# Tuning a minibinder against lipid A biosynthesis lauroyl acyltransferase

The target, lipid A biosynthesis lauroyl acyltransferase (possibly just one domain of it): MRPKLVVDYLVYVTVRLFICAVQATPLSVCAQVSKFLAWLANDIFKIRGKLLDSNLKHAFPELSSQERHKLARRSWYHLCLMVCEIAHAPRKLHDTNWHKFITMKNIHIQIEQALGRRPVVVLLGHFGNFEVMGYCTGMLGFPTYTVARPLDNPFLHKYLEEFRSATGQIILPKQGSAPYIEEVLKQNGTLALLCDQNAGPKGCWVEFLNRPASYHKAISVFSMTSGAPLVFLYMRRTGGPLQFEFGVEGIYDPAECDEPKGVKEVTQWYNEMLERVVRRDPEQYWWVHNRWKDDRPAKRREKEAKRKEAAKLAQAA

The starting design, a helical minibinder of 67 residues: MDEEIIKVPAKEYVKKNNFTEAAALAIQWAIDEGGIEDKKEKHKMAKLVFDIVQEVYIAKLDKEEDN

Predicted complex (target, then binder):
């Protein structure tokens, strides 16, 4: 028996026990515990604190240090609360009671596009509770294919895949997914993608929240080659736990353009949609992630630091 | 098999439920019966029908809970 499989299974059991404990706990208590955990993560352990503060400072230069600190704590609270909401969703959200938890905004746009004779590409960012959004698209009956990366732990991967597909969302593997994506688009299906993952130096560069950020070109290419409209969705928390606005922020329809749009212009469009949702509720964005990882100014600062260190060493000789 | 992952046609709704199916059918019916060809008028009709279906459906769900 491989030791790695034993460790993976023990981790899986621990996660399952944790989820059961969360499910057994009223959401109001989960919210209080989440506030405490946010304080621990942000104020005591300062998990990724320099990255978090740097991201907030660049995005919102008008905020004071104290204001950024409070926003950082609220973003940790959001992340902790997301986990609780995911755990409670299978027990609380049903096709007969969704209206008690979810308010819809502009969702007729999604339905109208689904009735058409074209594929649809749904875009979302790491904003709000995007995992519950995927769950709800299946629960509400939207036929959606979502690209997701498998987990290294095979027991957790199976468990998570069962959650994501429980209401009918179909999960495509991220690696090697191009033939499946092409088939979904050919059959006029709906493809859902997270649009805000860093694409490295060779991605499409646009300014996201006052900093250059790299986006995957493939999203734009899917629309350009298939004619699919891009529909930007969000699941924004509007009050306490498990209270959401499920909405369409905007639609980009290539058929309504007088002139063909290039990769840069299409990317700028969904970047703007993402900026709009983040600016309205900035604590609901995933600030602990290094979204701006391949930032060109960071490379210049590194070169300057190496030059200063070399000059210091030369002077000491 | 190249088709093992994608076995359900992309345009079929995964569940019969359902609010989204009811809204979709009502919107299609209103556009077809109205003979609506203009894109702006289609969008206006889609929004109107969606809002009506949503209010009726929620009222139905609330009555079922009370029983």
């Amino acid at each position: 028996m491989r030791p790695k499989l034993v460790v993976d299974y023990l981790v899986y059991v621990t996660v399952r026990l944790f989820i059961c404990a969360v499910q057994a706990t009223p959401l109001s208590v989960c919210a209080q515990v989440s506030k405490f955990l946010a304080w621990l993560a942000n104020d005591i352990f300062k998990i990724r604190g320099k990255l978090l503060d740097s991201n907030l400072k660049h995005a919102f230069p008008e905020l004071s240090s104290q204001e950024r600190h409070k926003l950082a704590r609220r973003s940790w609270y959001h992340l902790c609360l997301m986990v609780c909401e995911i755990a409670h969703a299978p027990r609380k959200l049903h096709d007969t009671n969704w209206h008690k938890f979810i308010t819809m905004k502009n969702i007729h746009i999604q339905i109208e596009q689904a009735l058409g004779r074209r594929p649809v590409v749904v875009l979302l960012g790491h904003f709000g509770n995007f995992e519950v959004m995927g769950y709800c698209t299946g629960m509400l009956g939207f036929p959606t294919y979502t690209v997701a990366r498998p987990l290294d732990n095979p027991f957790l991967h199976k468990y998570l895949e069962e959650f994501r597909s429980a209401t009918g969302q179909i999960i495509l593997p991220k690696q090697g997914s191009a033939p499946y994506i092409e088939e979904v688009l050919k059959q006029n299906g709906t493809l859902a993608l997270l649009c805000d993952q860093n694409a490295g130096p060779k991605g499409c560069w646009v300014e996201f929240l006052n900093r250059p950020a790299s986006y995957h070109k493939a999203i734009s290419v899917f629309s350009m080659t298939s004619g699919a409209p891009l529909v930007f969705l969000y699941m924004r928390r509007t009050g306490g736990p498990l209270q959401f606005e499920f909405g369409v922020e905007g639609i980009y329809d290539p058929a309504e353009c007088d002139e063909p749009k290039g990769v840069k212009e299409v990317t700028q469009w969904y970047n703007e949609m993402l900026e709009r949702v983040v600016r309205r509720d900035p604590e609901q964005y995933w600030w602990v992630h290094n979204r701006w990882k391949d930032d060109r100014p960071a490379k210049r600062r590194e070169k300057e630091a190496k030059r200063k260190e070399a000059a210091k060493l030369a002077q000491a000789a | 098999m190249d088709e093992e992952i994608i076995k359900v046609p992309a345009k079929e709704y995964v569940k019969k439920n359902n609010f989204t199916e009811a809204a979709a059918l009502a919107i299609q019916w209103a556009i077809d019966e109205g003979g609506i060809e203009d894109k702006k008028e289609k969008h206006k009709m889609a929004k109107l029908v969606f809002d009506i279906v949503q209010e009726v459906y929620i009222a139905k769900l609330d009555k079922e809970e009370d029983n």

The site is largely helical. The target offers nonpolar side chains at Trp98, Met104, Ile107, Ile111 and Leu115, and polar ones at His99, Lys100, His108 and Glu112, with a loop at Gly141 and Phe142 following Leu140. The binder's second and third helices cover most of this surface, while its first helix reaches toward target Pro143 and Tyr180.

Every structure and effect described here is a prediction, with no binding measurements behind it. Each mutant alters the binder and is compared with the reference, meaning the best design so far.

## 1. p.Tyr13Phe + p.Glu65Gln

With p.Tyr13Phe + p.Glu65Gln, predicted affinity is essentially unchanged. In the first helix, Tyr13 lies against target Gly141, Phe142 and Pro143; phenylalanine, lacking the hydroxyl, keeps only Pro143. Near the end of the third helix, Glu65 forms a salt bridge with target Lys100. Neutral glutamine replaces it with hydrogen bonds to Lys100 and the backbone of target Thr96, which may be a fair exchange. Binder Thr20 also trades target Leu140 for Ile111 as a packing partner. The starting design remains the reference.

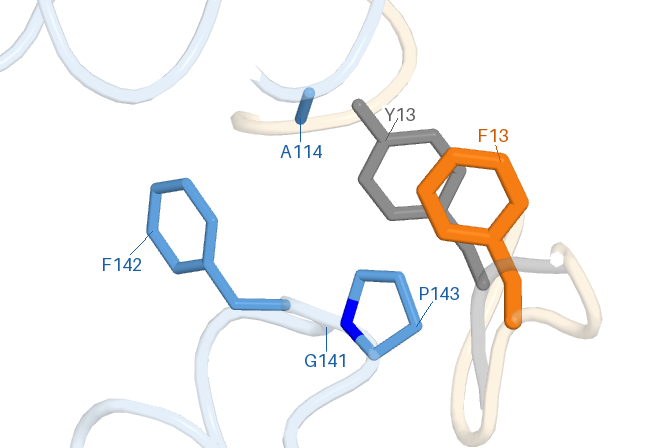
The p.Tyr13Phe mutation near target Gly141, Phe142 and Pro143, with the old side chain in gray, the new one in orange and target residues in blue. These views use one predicted model apiece and draw its polar contacts as dashes; only those that persist from model to model count as bonds in the text.

## 2. p.Phe50Leu

The p.Phe50Leu mutation brings a large predicted loss. Phe50, midway along the third helix, rests its ring against target Ile107, His108 and Ile111. With leucine, the binder cannot be placed reliably, so there are no new contacts to inspect. Leucine is still hydrophobic, which suggests that this patch needs the size or flat shape of the ring. The mutation is dropped.

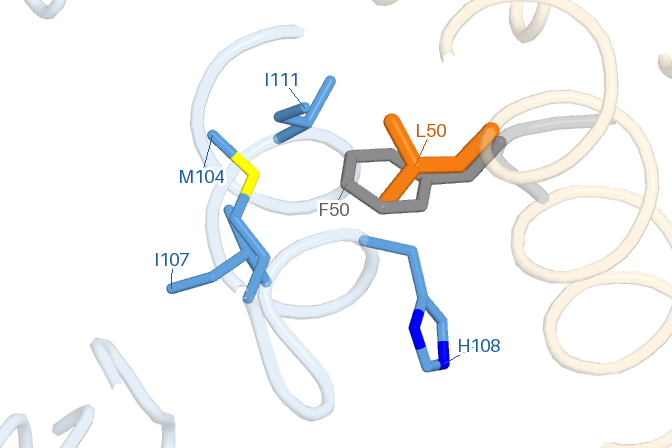
The p.Phe50Leu mutation with target Met104, Ile107, His108 and Ile111.

## 3. p.His43Thr

Under p.His43Thr, the modelled interaction holds about steady. His43, earlier in the third helix, both touches target Glu112 and hydrogen bonds to it. Threonine gives up the packing but still hydrogen bonds to Glu112, now with a backbone bond as well, and binder Phe50 picks up target Met104. A polar partner for the glutamate seems to matter more than the ring. The reference stays as it is.

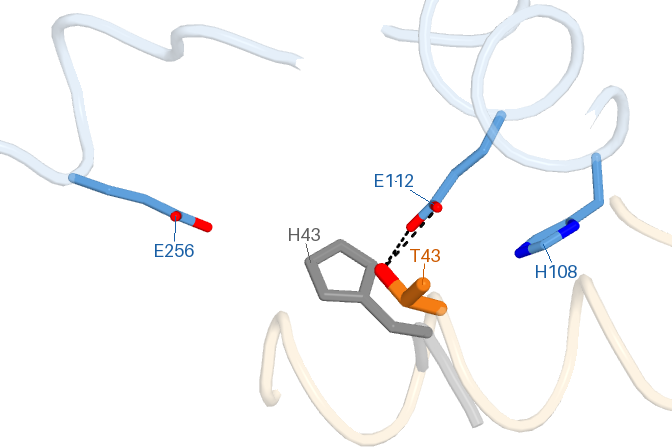
The p.His43Thr mutation with target His108, Glu112 and Glu256.

## 4. p.Phe19Leu + p.Asp62Asn

The pair p.Phe19Leu + p.Asp62Asn is expected to reduce affinity. Phe19, at the start of the second helix, nestles against target Trp98 and Met104, while Asp62 in the third helix hydrogen bonds to target His99. The mutant's position on the target is uncertain. A smaller side chain at 19 or the lost charge at 62 could be responsible, and the two cannot be separated. Neither is kept.

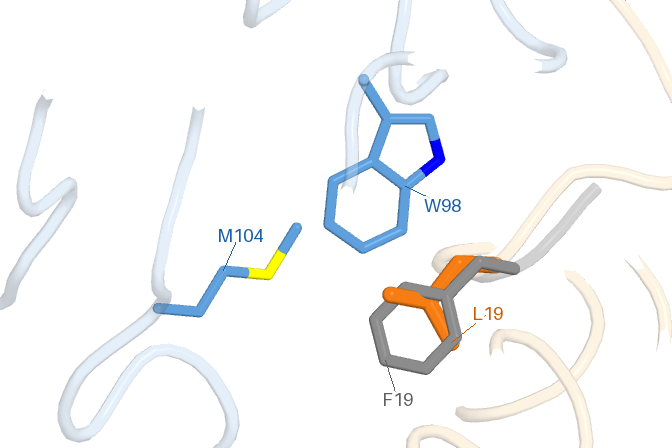
The p.Phe19Leu mutation beside target Trp98 and Met104.

## 5. p.Phe50Glu + p.Asp62Gly

The modelled interaction gets much weaker with p.Phe50Glu + p.Asp62Gly, and no dependable binding mode emerges. Glutamate puts a charge where the binder's ring met target Ile107 and Ile111, and burying it would probably be costly. Glycine removes the side chain that bonded to target His99 and tends to loosen helices. Mutant 2 makes position 50 the likelier cause, though both may contribute. The reference is unchanged.

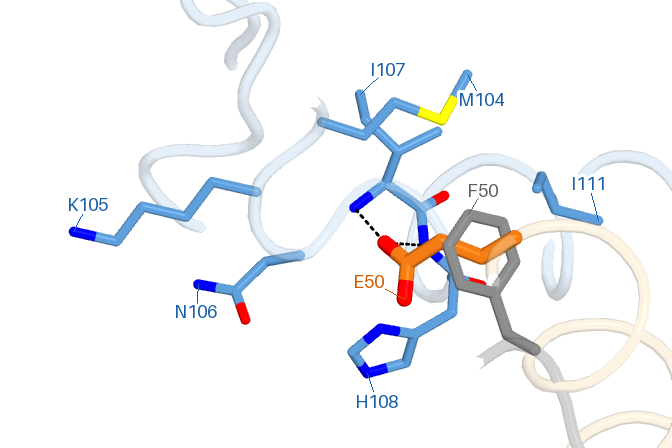
The p.Phe50Glu mutation with target Met104, Ile107, His108 and Ile111.

## 6. p.Leu61Ile + p.Glu65Met

Combining p.Leu61Ile + p.Glu65Met gives a predicted loss. In the third helix, isoleucine touches target Thr96 and His99 just as Leu61 does. Methionine, however, abandons the salt bridge to target Lys100 and finds no lasting partner. Since glutamine kept a polar link in mutant 1, losing that link is a plausible explanation, although isoleucine's branching could also suit the helix less well. Both are discarded.

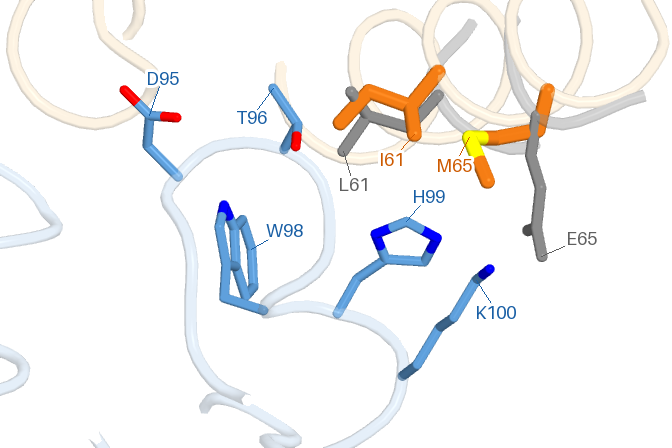
The p.Leu61Ile + p.Glu65Met mutations with target Thr96, Trp98, His99 and Lys100.

## 7. p.Lys42Arg + p.Phe50Leu

Affinity is expected to fall sharply with p.Lys42Arg + p.Phe50Leu. Lys42, in the third helix, only grazes target Glu112. Arginine preserves its positive charge, but the complex is too uncertain to show any pairing. Removing the Phe50 ring from target Ile107, His108 and Ile111 already caused a large loss alone, and arginine evidently does not make up for it. Neither mutation goes forward.

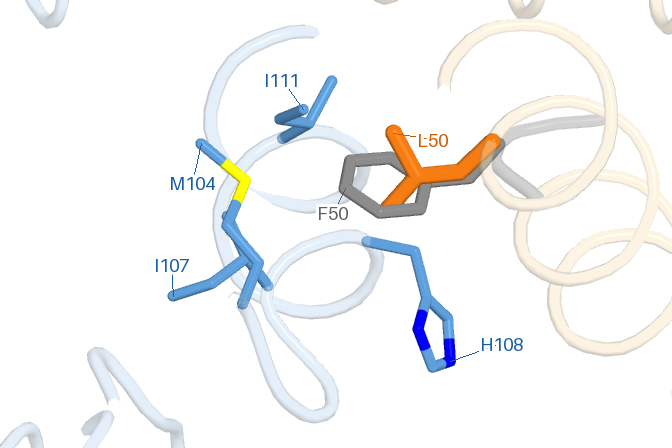
The p.Phe50Leu mutation beside target Met104, Ile107, His108 and Ile111.

## 8. p.His43Phe

The p.His43Phe mutation weakens the modelled interaction and leaves the binder's placement in doubt. Phenylalanine retains a ring, but its side chain cannot make histidine's hydrogen bond to target Glu112. Threonine, which has no ring but does bond, was tolerated. Together they suggest that position 43 needs a polar group facing the carboxylate. His43 stays.

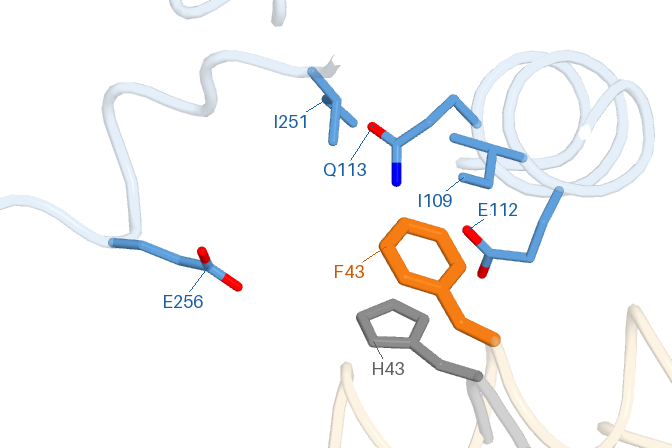
The p.His43Phe mutation with target Ile109, Glu112, Gln113 and Glu256.

## 9. p.Phe50Glu + p.Ile58Leu

A large predicted loss follows p.Phe50Glu + p.Ile58Leu. Ile58, in the third helix, leans on target His99, and leucine is a conservative replacement. Glutamate again brings charge to the patch around target Ile107 and Ile111, and again the binder has no well-defined position. The mutation shared with mutant 5 is the natural suspect, so little can be inferred about leucine. The pair is set aside.

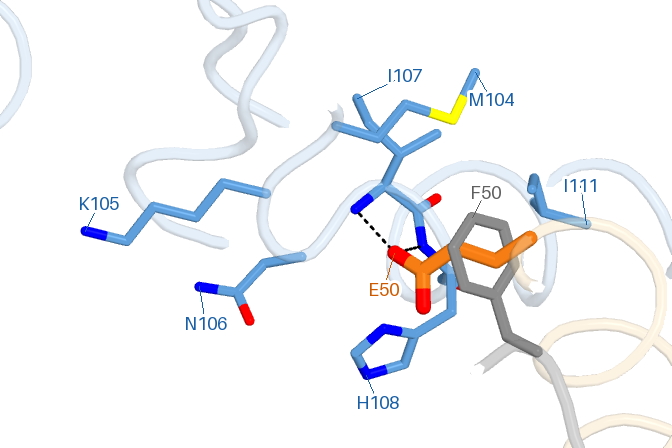
The p.Phe50Glu mutation near target Met104, Ile107, His108 and Ile111.

## 10. p.Asn17Ile + p.Asn18Gly

Changing the loop between the first two helices with p.Asn17Ile + p.Asn18Gly is expected to reduce affinity. Position 17 has no persistent target contact before or after. Asn18 brushes target Leu140 and Gly141, and glycine brushes only Leu140.

The binder also shifts. Its Thr20 and Phe50 gain target Ile111 and Met104 respectively, while its Ile5 and Tyr13 lose target Tyr180 and Pro143. The loop may help position the helices, but these mixed changes do not settle the cause. Both asparagines stay.

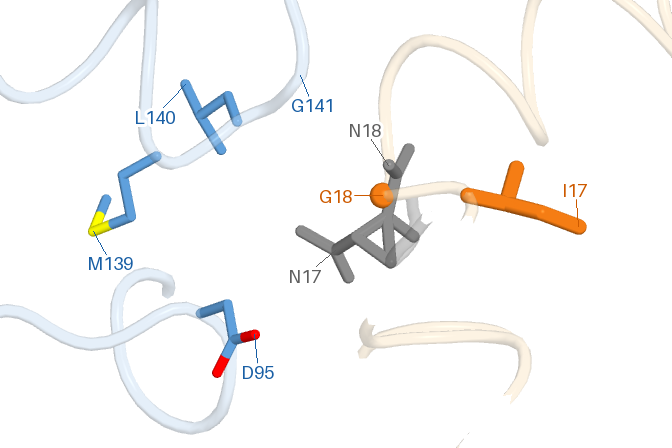
The p.Asn17Ile + p.Asn18Gly mutations with target Met139, Leu140 and Gly141.

## 11. p.Ala24Pro

With p.Ala24Pro, the modelled interaction gets far weaker. Ala24 sits within the second helix, touching target Leu115. Proline lacks the backbone NH that helical hydrogen bonding needs, so it probably distorts a helix that lies directly on the target. No trustworthy arrangement of the complex is found, and the mutation is dropped.

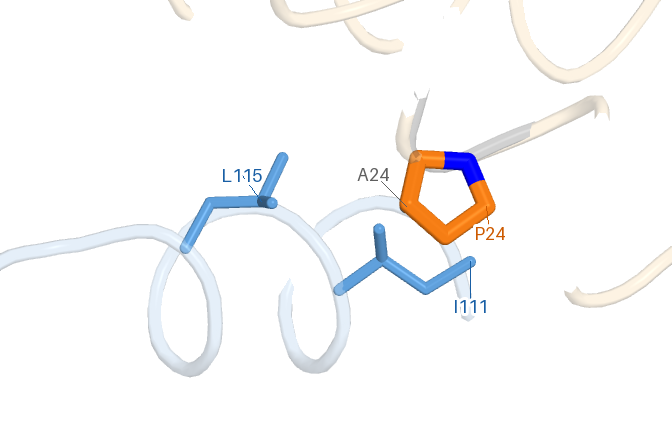
The p.Ala24Pro mutation beside target Ile111 and Leu115.

## 12. p.Thr20Val + p.Asp66Asn

The pair p.Thr20Val + p.Asp66Asn is expected to enhance affinity. Thr20, early in the second helix, hydrogen bonds to the backbone of target Leu140 and sits against Leu140 and Phe142. Valine has a similar shape, with a methyl replacing the hydroxyl. It bonds to Leu140 backbone to backbone, keeps the packing and adds target Gly141. Binder Tyr13 also gains target Ile170.

Position 66, near the binder's end, stays clear of the target. A better nonpolar fit at 20 is therefore the likelier explanation, though neither mutation is tested alone. This mutant becomes the reference.

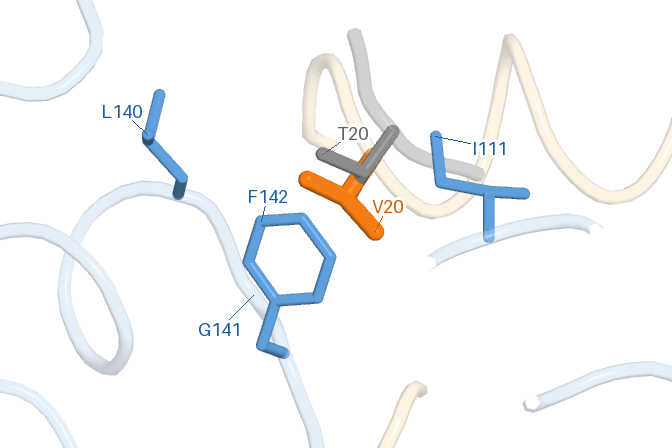
The p.Thr20Val mutation with target Ile111, Leu140, Gly141 and Phe142.

## 13. p.Tyr13Ser + p.Asp62Leu

Against the new reference, p.Tyr13Ser + p.Asp62Leu gives a predicted loss. Tyr13 now reaches target Pro143, Gly168 and Ile170, whereas the short serine holds on to none of them. Leucine at 62 touches target His99 but cannot supply aspartate's hydrogen bond. The binder moves, bringing its Tyr57 onto target Trp98 and taking its Met1 off target Tyr180. Either the missing ring or the missing bond could be responsible, and neither mutation is kept.

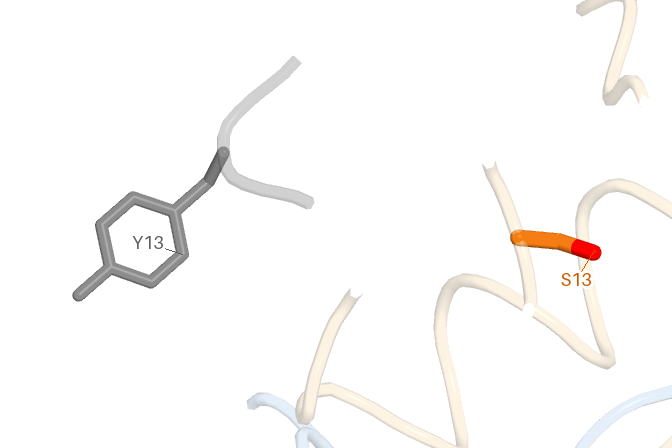
The p.Tyr13Ser mutation, with the old binder laid onto the new pose and no target residue close enough to draw.

## 14. p.Lys16Tyr + p.Ala24Leu

The modelled interaction gets much stronger with p.Lys16Tyr + p.Ala24Leu. Position 16, in the first helix, has no stable target contact as either residue. At 24, alanine reaches only target Leu115, while leucine spans Ile111, Ala114 and Leu115. Unlike proline, leucine suits a helix, and it appears to fill nonpolar space that alanine leaves empty.

The binder also resettles. Its Phe19 gains target Leu140, its Ala23 gains target Ile111 and its Tyr57 gains target Trp98. Meanwhile, binder Met1 and Ile6 leave target Tyr180, and binder Tyr13 leaves target Pro143. The contacts point toward Leu24, but an indirect contribution from Tyr16 is possible. Both join the reference.

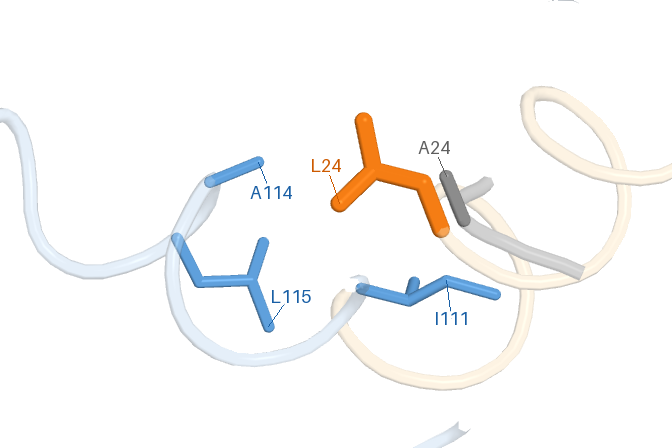
The p.Ala24Leu mutation with target Ile111, Ala114 and Leu115.

## 15. p.Pro9Arg

The p.Pro9Arg mutation yields a predicted gain. Neither side chain at this first-helix position engages the target consistently, so the contacts do not explain it. Removing proline may steady the helix, or the added charge may help, but both ideas are conjecture. Arg9 is carried into the reference.

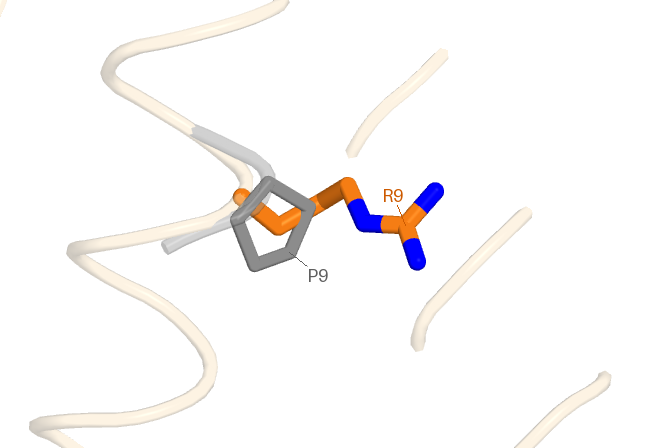
The p.Pro9Arg mutation, with no target residue near enough to draw.

## 16. p.Ile58Ser

Predicted affinity hardly moves with p.Ile58Ser. Serine is smaller and more polar than isoleucine, yet still touches target His99. Hydrophobic bulk seems to add little at this point on the third helix. The reference keeps Ile58.

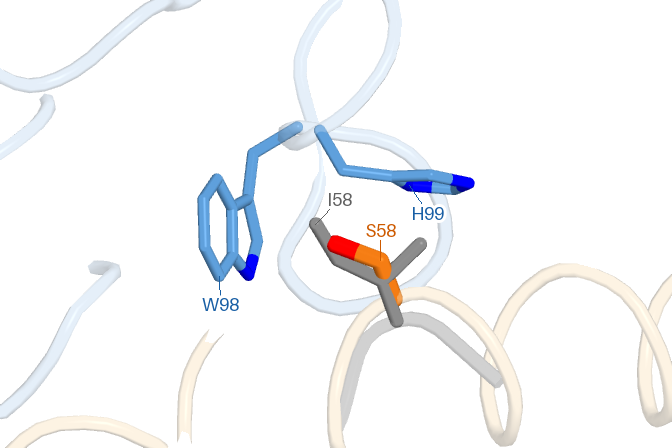
The p.Ile58Ser mutation beside target Trp98 and His99.

## 17. p.Phe50Ile

The p.Phe50Ile mutation is expected to reduce affinity greatly. In this reference, Phe50 covers target Met104, Ile107, His108 and Ile111. Isoleucine retains His108 and Ile111 but loses Met104 and Ile107. As with leucine, a smaller aliphatic side chain seems unable to replace the broad ring. Phe50 stays.

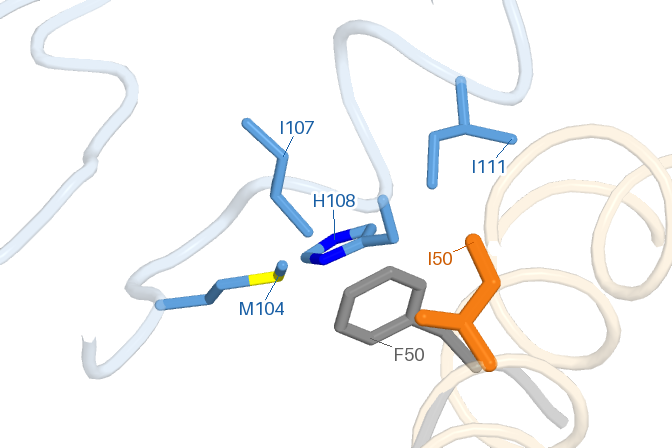
The p.Phe50Ile mutation with target Met104, Ile107, His108 and Ile111.

## The final design

The best design is mutant 15, which carries p.Pro9Arg + p.Lys16Tyr + p.Thr20Val + p.Ala24Leu + p.Asp66Asn. Its interface is modelled with confidence, and its predicted affinity is far above that of the starting design.

The final sequence: MDEEIIKVRAKEYVKYNNFVEAALLAIQWAIDEGGIEDKKEKHKMAKLVFDIVQEVYIAKLDKEENN

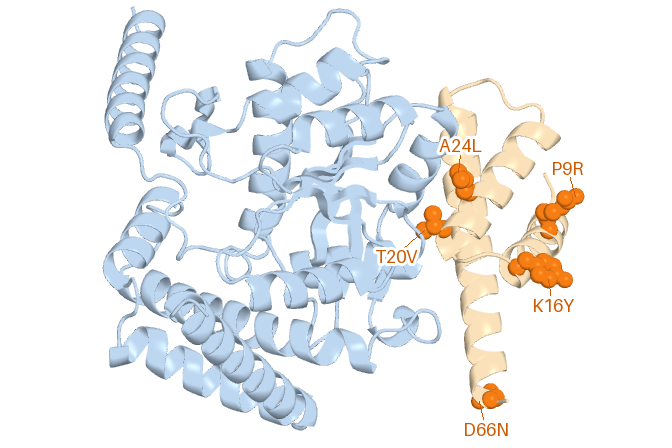
The whole final complex, with the target in pale blue, the binder in pale orange and the side chains that differ from the start as orange spheres.

## What this target wants from a binder

The predictions favor a nonpolar core built from the binder's second and third helices. The clearest preference is for phenylalanine at 50, spread across target Met104, Ile107, His108 and Ile111. They also favor leucine at 24 against target Ile111, Ala114 and Leu115, and valine at 20 against target Leu140, Gly141 and Phe142, although each arrived with a second mutation. Binder Phe19 extends this core to target Trp98, and binder Ala23 and Ile27 meet target Ile111 and Leu115.

Around the core, the models favor polar partners: histidine or threonine at 43 for target Glu112, and glutamate or possibly glutamine at 65 for target Lys100. Binder Asp62 bonds to target His99 and seems worth keeping, though it was never changed alone. Binder Lys39 forms a salt bridge with target Glu256 but is untested. Position 58 tolerates a small polar residue, and arginine is preferred to proline at 9, away from the target.

The predictions argue most strongly against smaller aliphatic or acidic side chains at 50 and proline at 24. They also discourage nonpolar replacements that leave target Glu112 or Lys100 without a bonding partner.